Client: How does the starting design, a nanobody, sit on this bacterial DUF952 domain-containing protein?

Target: MLIIDTILHITKRKQWEQAKFAGIYQSESFESEGFIHCSTPQQITRVANYLFANQTGLVLLVIDAEKVTAEIRYETAEVDGELFPHIYGALNIDAVFKVIDFEPNQDGLFQLPKEV

Starting binder: QVQLQESGGGLVQPGGSLRLSCAASGLTVSQHVMGWFRQAPGKEREFVAMIGRIEVITDYADSVKGRFTISRDNGKNTVYLQMDSLKPEDTAVYYCAAPILSDPSPFFLESWGSWGQGTQVTVSS

Backbone model:
Amino acid sequence: MLIIDTILHITKRKQWEQAKFAGIYQSESFESEGFIHCSTPQQITRVANYLFANQTGLVLLVIDAEKVTAEIRYETAEVDGELFPHIYGALNIDAVFKVIDFEPNQDGLFQLPKEV
Amino acid sequence: QVQLQESGGGLVQPGGSLRLSCAASGLTVSQHVMGWFRQAPGKEREFVAMIGRIEVITDYADSVKGRFTISRDNGKNTVYLQMDSLKPEDTAVYYCAAPILSDPSPFFLESWGSWGQGTQVTVSS
Repeated sequence: MLIIDTILHITKRKQWEQAKFAGIYQSESFESEGFIHCSTPQQITRVANYLFANQTGLVLLVIDAEKVTAEIRYETAEVDGELFPHIYGALNIDAVFKVIDFEPNQDGLFQLPKEV
Repeated sequence: QVQLQESGGGLVQPGGSLRLSCAASGLTVSQHVMGWFRQAPGKEREFVAMIGRIEVITDYADSVKGRFTISRDNGKNTVYLQMDSLKPEDTAVYYCAAPILSDPSPFFLESWGSWGQGTQVTVSS
């Protein structure tokens, strides 16, 4: 039985399409913070509903953590004490094994896609 | 340019109540996560409460759950913190804040890029 150590990242579809041509992905906050914010499947809905409610045009990157070439650190959030995965470097796109359209429902909120 | 202006602080007895206000300009409070933080003398700034872009999505520090309520009035572009059952441990400068990046995590303090100047709350007999 294969279990993929999965972490997730929400980004704009257009930004992901550009990254596919470049072969690497960097989030918008990467330049100032030095890492890419990621979430576990158990964390993603809460993150999405805080940050992206009512926003369209998003994709969910489904990432195999074992294929990520940069260092992954699980760091404690000051707000709630939870550990969140952070990628300390650009994301090699071959670590992304699914890209799912990530759209809000009619009330503007997100749910974890079935494909995750 | 974003400006956040807190008001409503003061001196109150233990068990008392205060309502803090954060008037915003240069951003629309209904389009951002908004938060309250506090800093007591000699301590690091700590999270108190936050409210999402959809008003029902809120979180609170364990130390204030059940006593504090965050809310907002979109017509006044203002965020509130209702503080009830106040304790001496709540004495601090209270700051209103907003994240400024499109992909931040509001769970990390570093993602909060806009801050007010703060309002003092003192709880003592």

Consultant: Nothing here is measured in a lab: the structures are computed, and each effect is judged from the predicted interface. Numbering runs sequentially along each chain, without an antibody scheme.

The binder's CDR2 gathers around the target's helical Tyr50, and binder Asp59 forms a salt bridge with target Arg46. In CDR3, Phe107 lies against target Val47, Tyr50, Val79 and Phe84, while Phe108 rests on target residues 75 to 77, Phe84 and His86. Binder Ser102 and Asp103 hydrogen-bond to the target loop from Ser27 to Ser29. This design is the current lead.

Client: Judge Ile57→Glu with Phe108→Trp. Does binding drop?

Consultant: Yes, the predicted drop is large, and no reliable pose emerges. Binder Ile57 packs against target Asn49 and Tyr50, where glutamate would put a charge in place of a greasy contact. Tryptophan may be too big for the space Phe108 fills. Either mutation could be responsible.

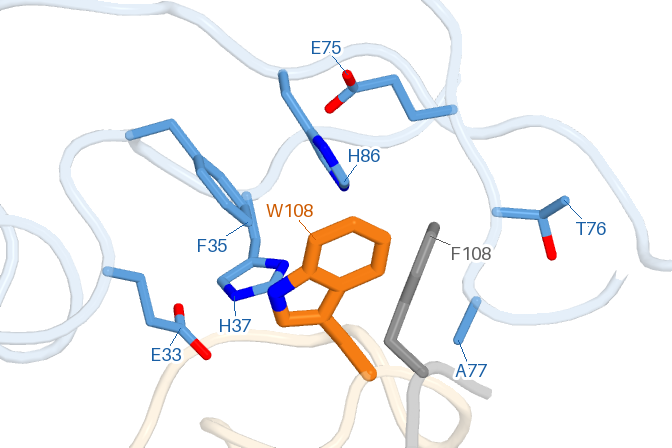
Phe108→Trp near target Glu75, Ala77 and His86, with the old side chain gray, the new one orange and target residues blue. Throughout, dashed lines are the polar contacts of just the one model drawn; only those that persist from model to model count as bonds in the text.

Client: Imagine the current lead with only Asp59→Trp. How would its affinity compare?

Consultant: Predicted affinity is far lower, and the binder finds no convincing placement. Asp59, in CDR2, pairs with target Arg46 and hydrogen-bonds to target Tyr50. Tryptophan cannot make that salt bridge, and its bulk probably adds to the trouble.

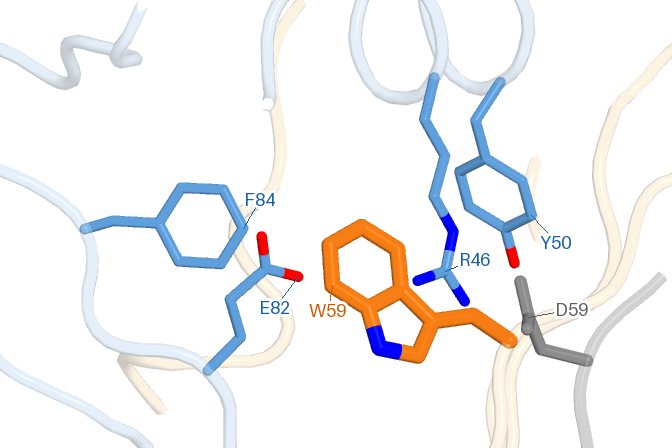
Asp59→Trp with target Arg46, Tyr50, Glu82 and Phe84.

Client: What does Ser111→Gln do to the strength of the complex?

Consultant: It is predicted to weaken it. Ser111, in CDR3, only grazes target Glu33 and His37. Glutamine reaches far enough to hydrogen-bond to Glu33, and binder Ile57 gains contact with target Leu109. These gains don't explain the decline, but they show that an added hydrogen bond need not improve a design.

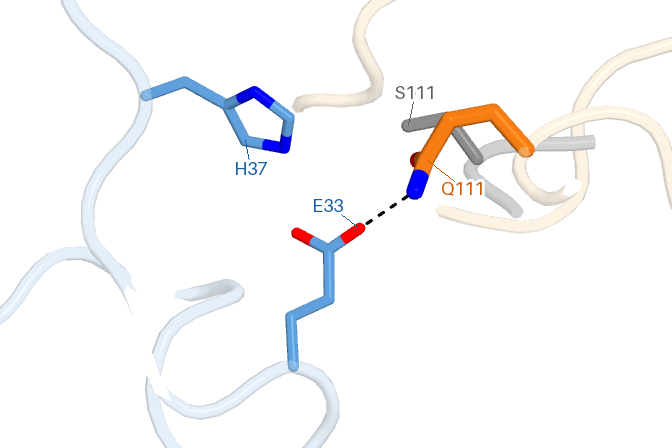
Ser111→Gln with target Glu33 and His37.

Client: Does Ile54→Pro with Asp59→Tyr retain, exceed or fall short of the current lead's binding?

Consultant: It falls far short in the prediction, with no dependable pose. Binder Ile54 rests on target Ala53 and Leu109, and proline could distort the CDR2 backbone there. Tyrosine gives up the charge that pairs with target Arg46. This design cannot separate the two effects.

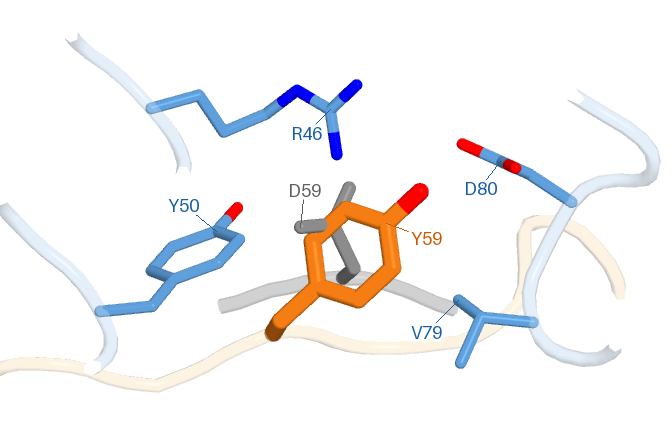
Asp59→Tyr with target Arg46, Tyr50, Val79 and Asp80.

Client: Take Asp59→Glu with Asp103→Arg. Does binding go down?

Consultant: Yes, computed binding falls steeply, and the placement becomes uncertain. Glutamate keeps the charge at binder position 59 but reaches farther. Arginine replaces the short acid that hydrogen-bonds to target Ser27 and Ser29 with a long base. That is the more drastic change, though neither can be blamed alone.

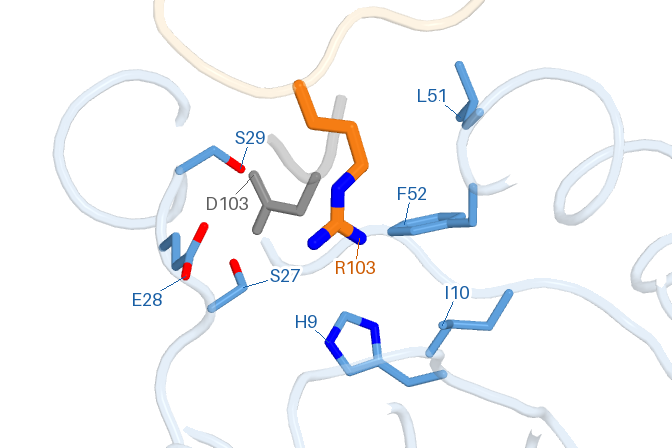
Asp103→Arg with target Ser27, Glu28, Ser29 and Leu51.

Client: Suppose the only mutation is Ser102→Asn. How does affinity compare?

Consultant: Expected affinity is roughly unchanged. The serine's hydrogen bond to target Glu28 gives way to a glancing contact with Glu28 and Ser29, and binder Asp103 loses its bond to the Ser29 backbone. Those bonds appear dispensable here. The current lead stays.

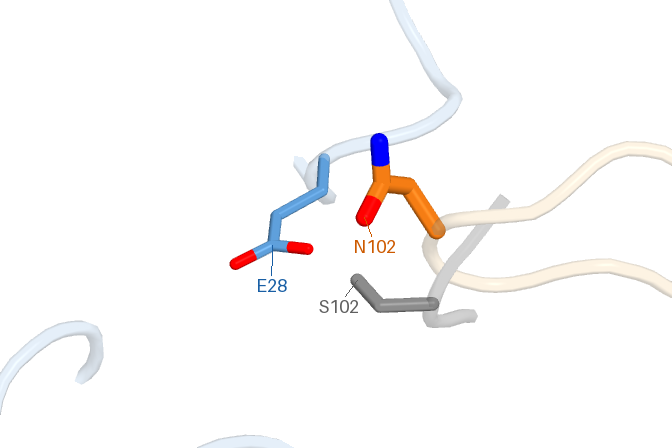
Ser102→Asn with target Glu28.

Client: What do Ile54→Val and Thr58→Lys together do to the complex?

Consultant: They strengthen it in the prediction, and this becomes the current lead. The smaller Val54 keeps target Ala53 but lets go of target Leu109, which binder Ile57 now touches. Lys58 keeps the threonine's backbone hydrogen bond to target Tyr50. CDR2 may settle more comfortably, but neither mutation can take the credit alone.

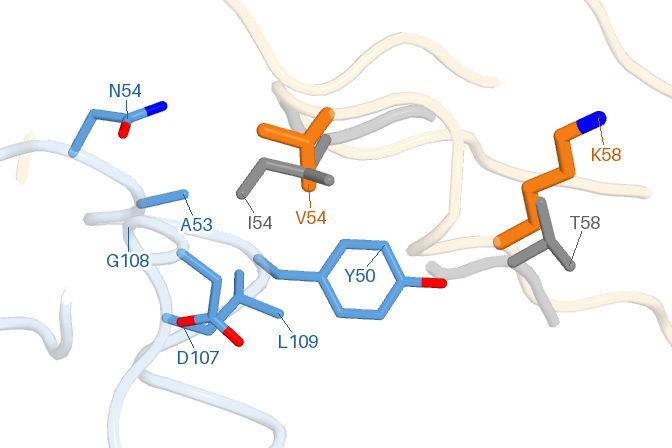
Ile54→Val and Thr58→Lys with target Tyr50, Ala53, Asn54 and Leu109.

Client: Does Val54→Ile with Phe108→Tyr match, beat or trail the current lead?

Consultant: Its predicted binding trails. Binder Ile54 regains target Leu109 and adds Gly108. Binder Tyr108 hydrogen-bonds to target His86 and touches His37, but loses the phenylalanine's packing on Glu75, Thr76 and Phe84. Nearby, binder Ser102, Asp103 and Ser105 each lose an interaction. That hints at a shifted CDR3, though both mutations are in play.

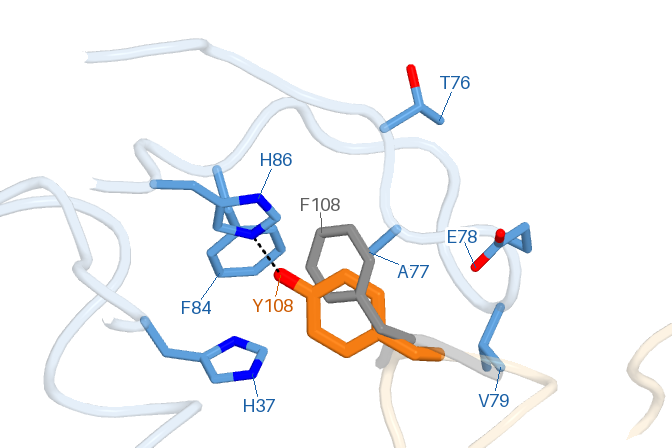
Phe108→Tyr with target His37, Ala77, Phe84 and His86.

Client: Judge Phe108→Tyr alone. Does binding drop?

Consultant: Yes, by a large predicted margin. The tyrosine again bonds to target His86 and leaves Glu75 and Phe84. Binder Ser102 loses target Glu28, Ser105 loses His37, and Phe107 loses its packing on Val79. The hydroxyl seems to move the ring at its neighbours' expense. Tyrosine is therefore enough to explain the previous decline, which Ile54 may even have softened.

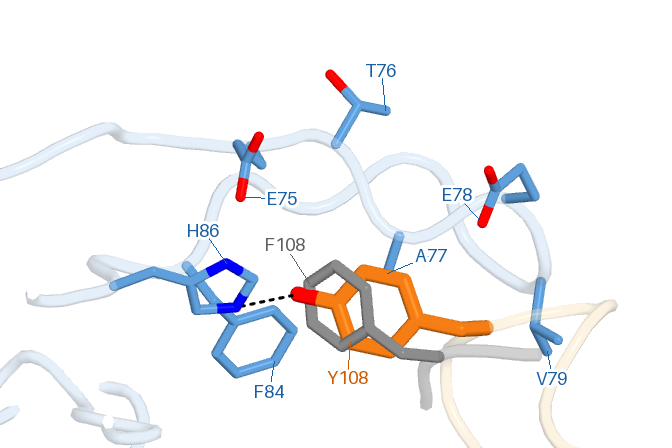
Phe108→Tyr with target Glu75, Thr76, Phe84 and His86.

Client: Picture the current lead with just Pro106→Arg. Where does its affinity land?

Consultant: Far lower, as modelled, with no trustworthy pose. Binder Pro106 lies against target Tyr50 and Leu51 and restricts the backbone just before Phe107. A long, charged arginine probably suits neither that nonpolar surface nor the shape of the loop.

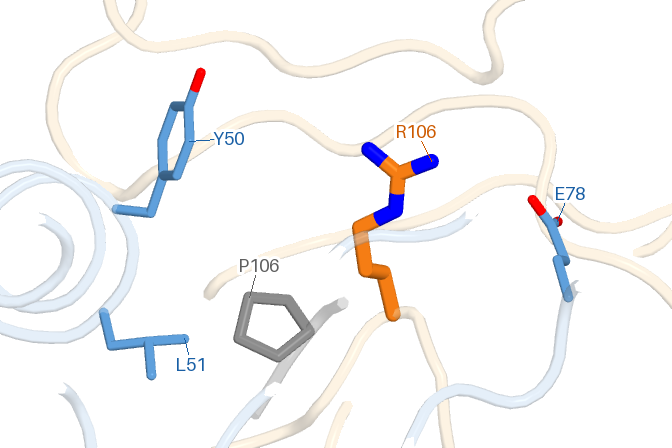
Pro106→Arg with target Tyr50, Leu51 and Glu78.

Client: What effect does Ser102→Arg have on the complex?

Consultant: It greatly weakens the predicted complex, leaving the pose unresolved. Arginine might seem a natural partner for target Glu28, to which the serine hydrogen-bonds. Since asparagine gives up that bond harmlessly, the likelier problem is arginine's size or positive charge.

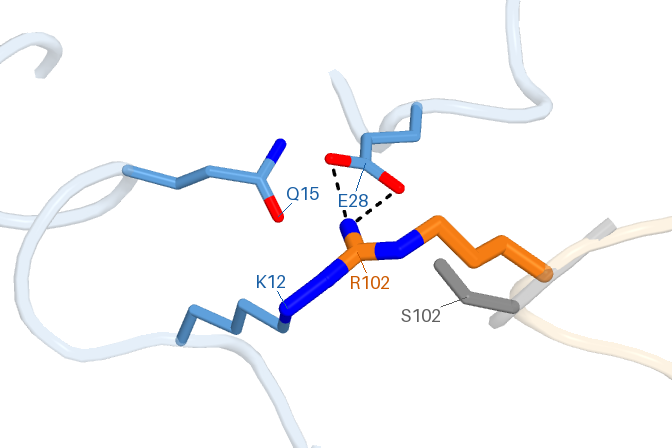
Ser102→Arg with target Lys12, Gln15 and Glu28.

Client: Does Pro104→Val keep, exceed or fall below the current lead's binding?

Consultant: It exceeds it in the prediction and becomes the current lead. In the preceding lead, Pro104 only brushes target His37 and Leu51. Valine brushes these too, along with Ser29 and Glu33. Such light contacts hardly explain the gain; removing proline's backbone constraint may let CDR3 sit better.

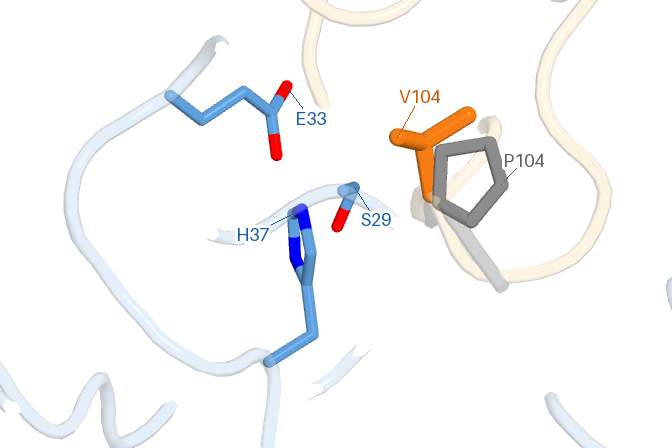
Pro104→Val with target Ser29, Glu33 and His37.

Client: Consider Ser105→Asn. Does binding fall?

Consultant: No, predicted binding climbs, and this is now the current lead. Asparagine packs on target His37 as serine does. The new contacts are its neighbours': binder Val104 settles against His37, and binder Phe107 reaches target Asp80. The somewhat larger polar side chain may help seat the loop.

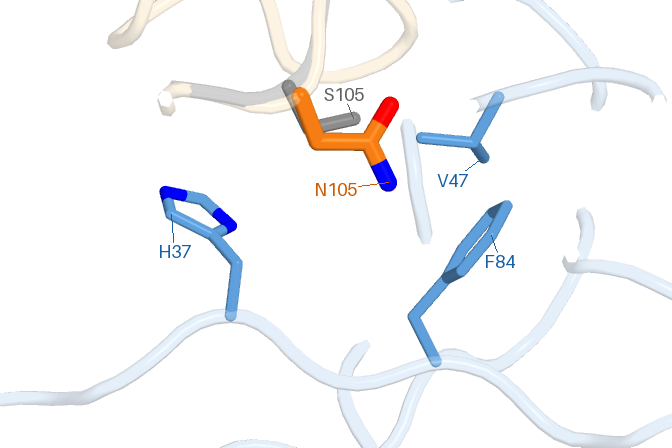
Ser105→Asn with target His37, Val47 and Phe84.

Client: Imagine changing only Ile57→Val. How would affinity compare?

Consultant: Computed affinity is comparable, so the current lead keeps its isoleucine. The shorter valine still packs on target Asn49 and Tyr50 but no longer reaches target Leu109. That contact apparently contributes little.

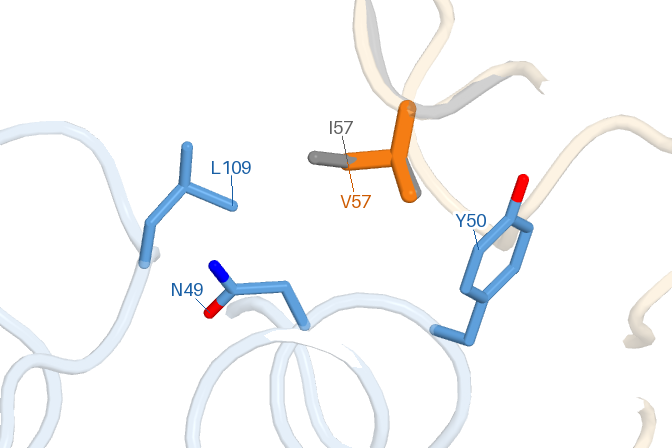
Ile57→Val with target Asn49, Tyr50 and Leu109.

Client: What does Asp59→Tyr do by itself to the strength of the complex?

Consultant: It is predicted to weaken it, though a pose survives. Tyrosine packs on target Tyr50 and Val79, but the salt bridge to Arg46 and the hydrogen bonds to Tyr50 disappear. Binder Val33 gains target Leu51 and binder Arg53 shifts toward target Phe52 and Ala53, while Pro106 loses target Tyr50 and Phe107 loses target Val47. The new packing seems unable to replace the aspartate's polar interactions. The earlier pairing with Ile54→Pro fares worse, but it also starts from a different lead.

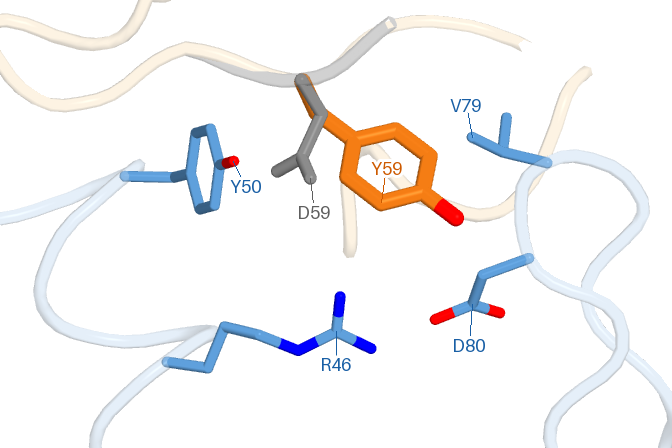
Asp59→Tyr with target Arg46, Tyr50, Val79 and Asp80.

Client: Which design is best overall?

Consultant: The one carrying Ile54→Val, Thr58→Lys, Pro104→Val and Ser105→Asn. Its predicted binding is far better than the starting design's, and its interface is modelled with confidence.

Final binder: QVQLQESGGGLVQPGGSLRLSCAASGLTVSQHVMGWFRQAPGKEREFVAMIGRVEVIKDYADSVKGRFTISRDNGKNTVYLQMDSLKPEDTAVYYCAAPILSDVNPFFLESWGSWGQGTQVTVSS

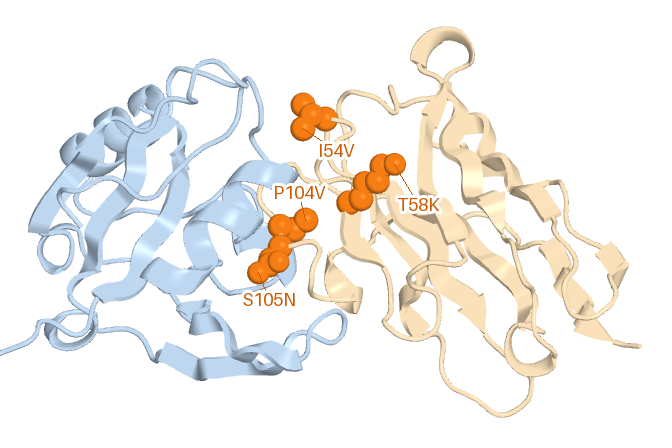
The whole final complex, with the target pale blue, the binder pale orange and side chains that differ from the start as orange spheres.

Client: So what does this target want from a binder?

Consultant: The predictions favor keeping the core and tuning the residues beside it. Around target Arg46, Tyr50 and Leu51, that means aspartate at binder position 59, a branched nonpolar residue at 57 and proline at 106. Phenylalanine suits binder position 108, against target Phe84 and His86. Binder Phe107 also looks central, packing widely and bonding through its backbone to target Glu78 and Val79, though no design varies it.

Beside target His37, the predictions favor valine at binder position 104 and asparagine at 105. Val54 and Lys58 are supported only as a pair. Binder position 102 accepts a small, neutral polar residue, and Asp103 is reasonable to keep against target Ser29, although its replacement is never examined alone.

They disfavor large aromatics at binder position 59, arginine at 102 or 106, tyrosine at 108 and glutamine at 111. In those last two cases, a new hydrogen bond to the target comes with weaker predicted binding, so the fit of the whole loop seems to matter more than any added bond.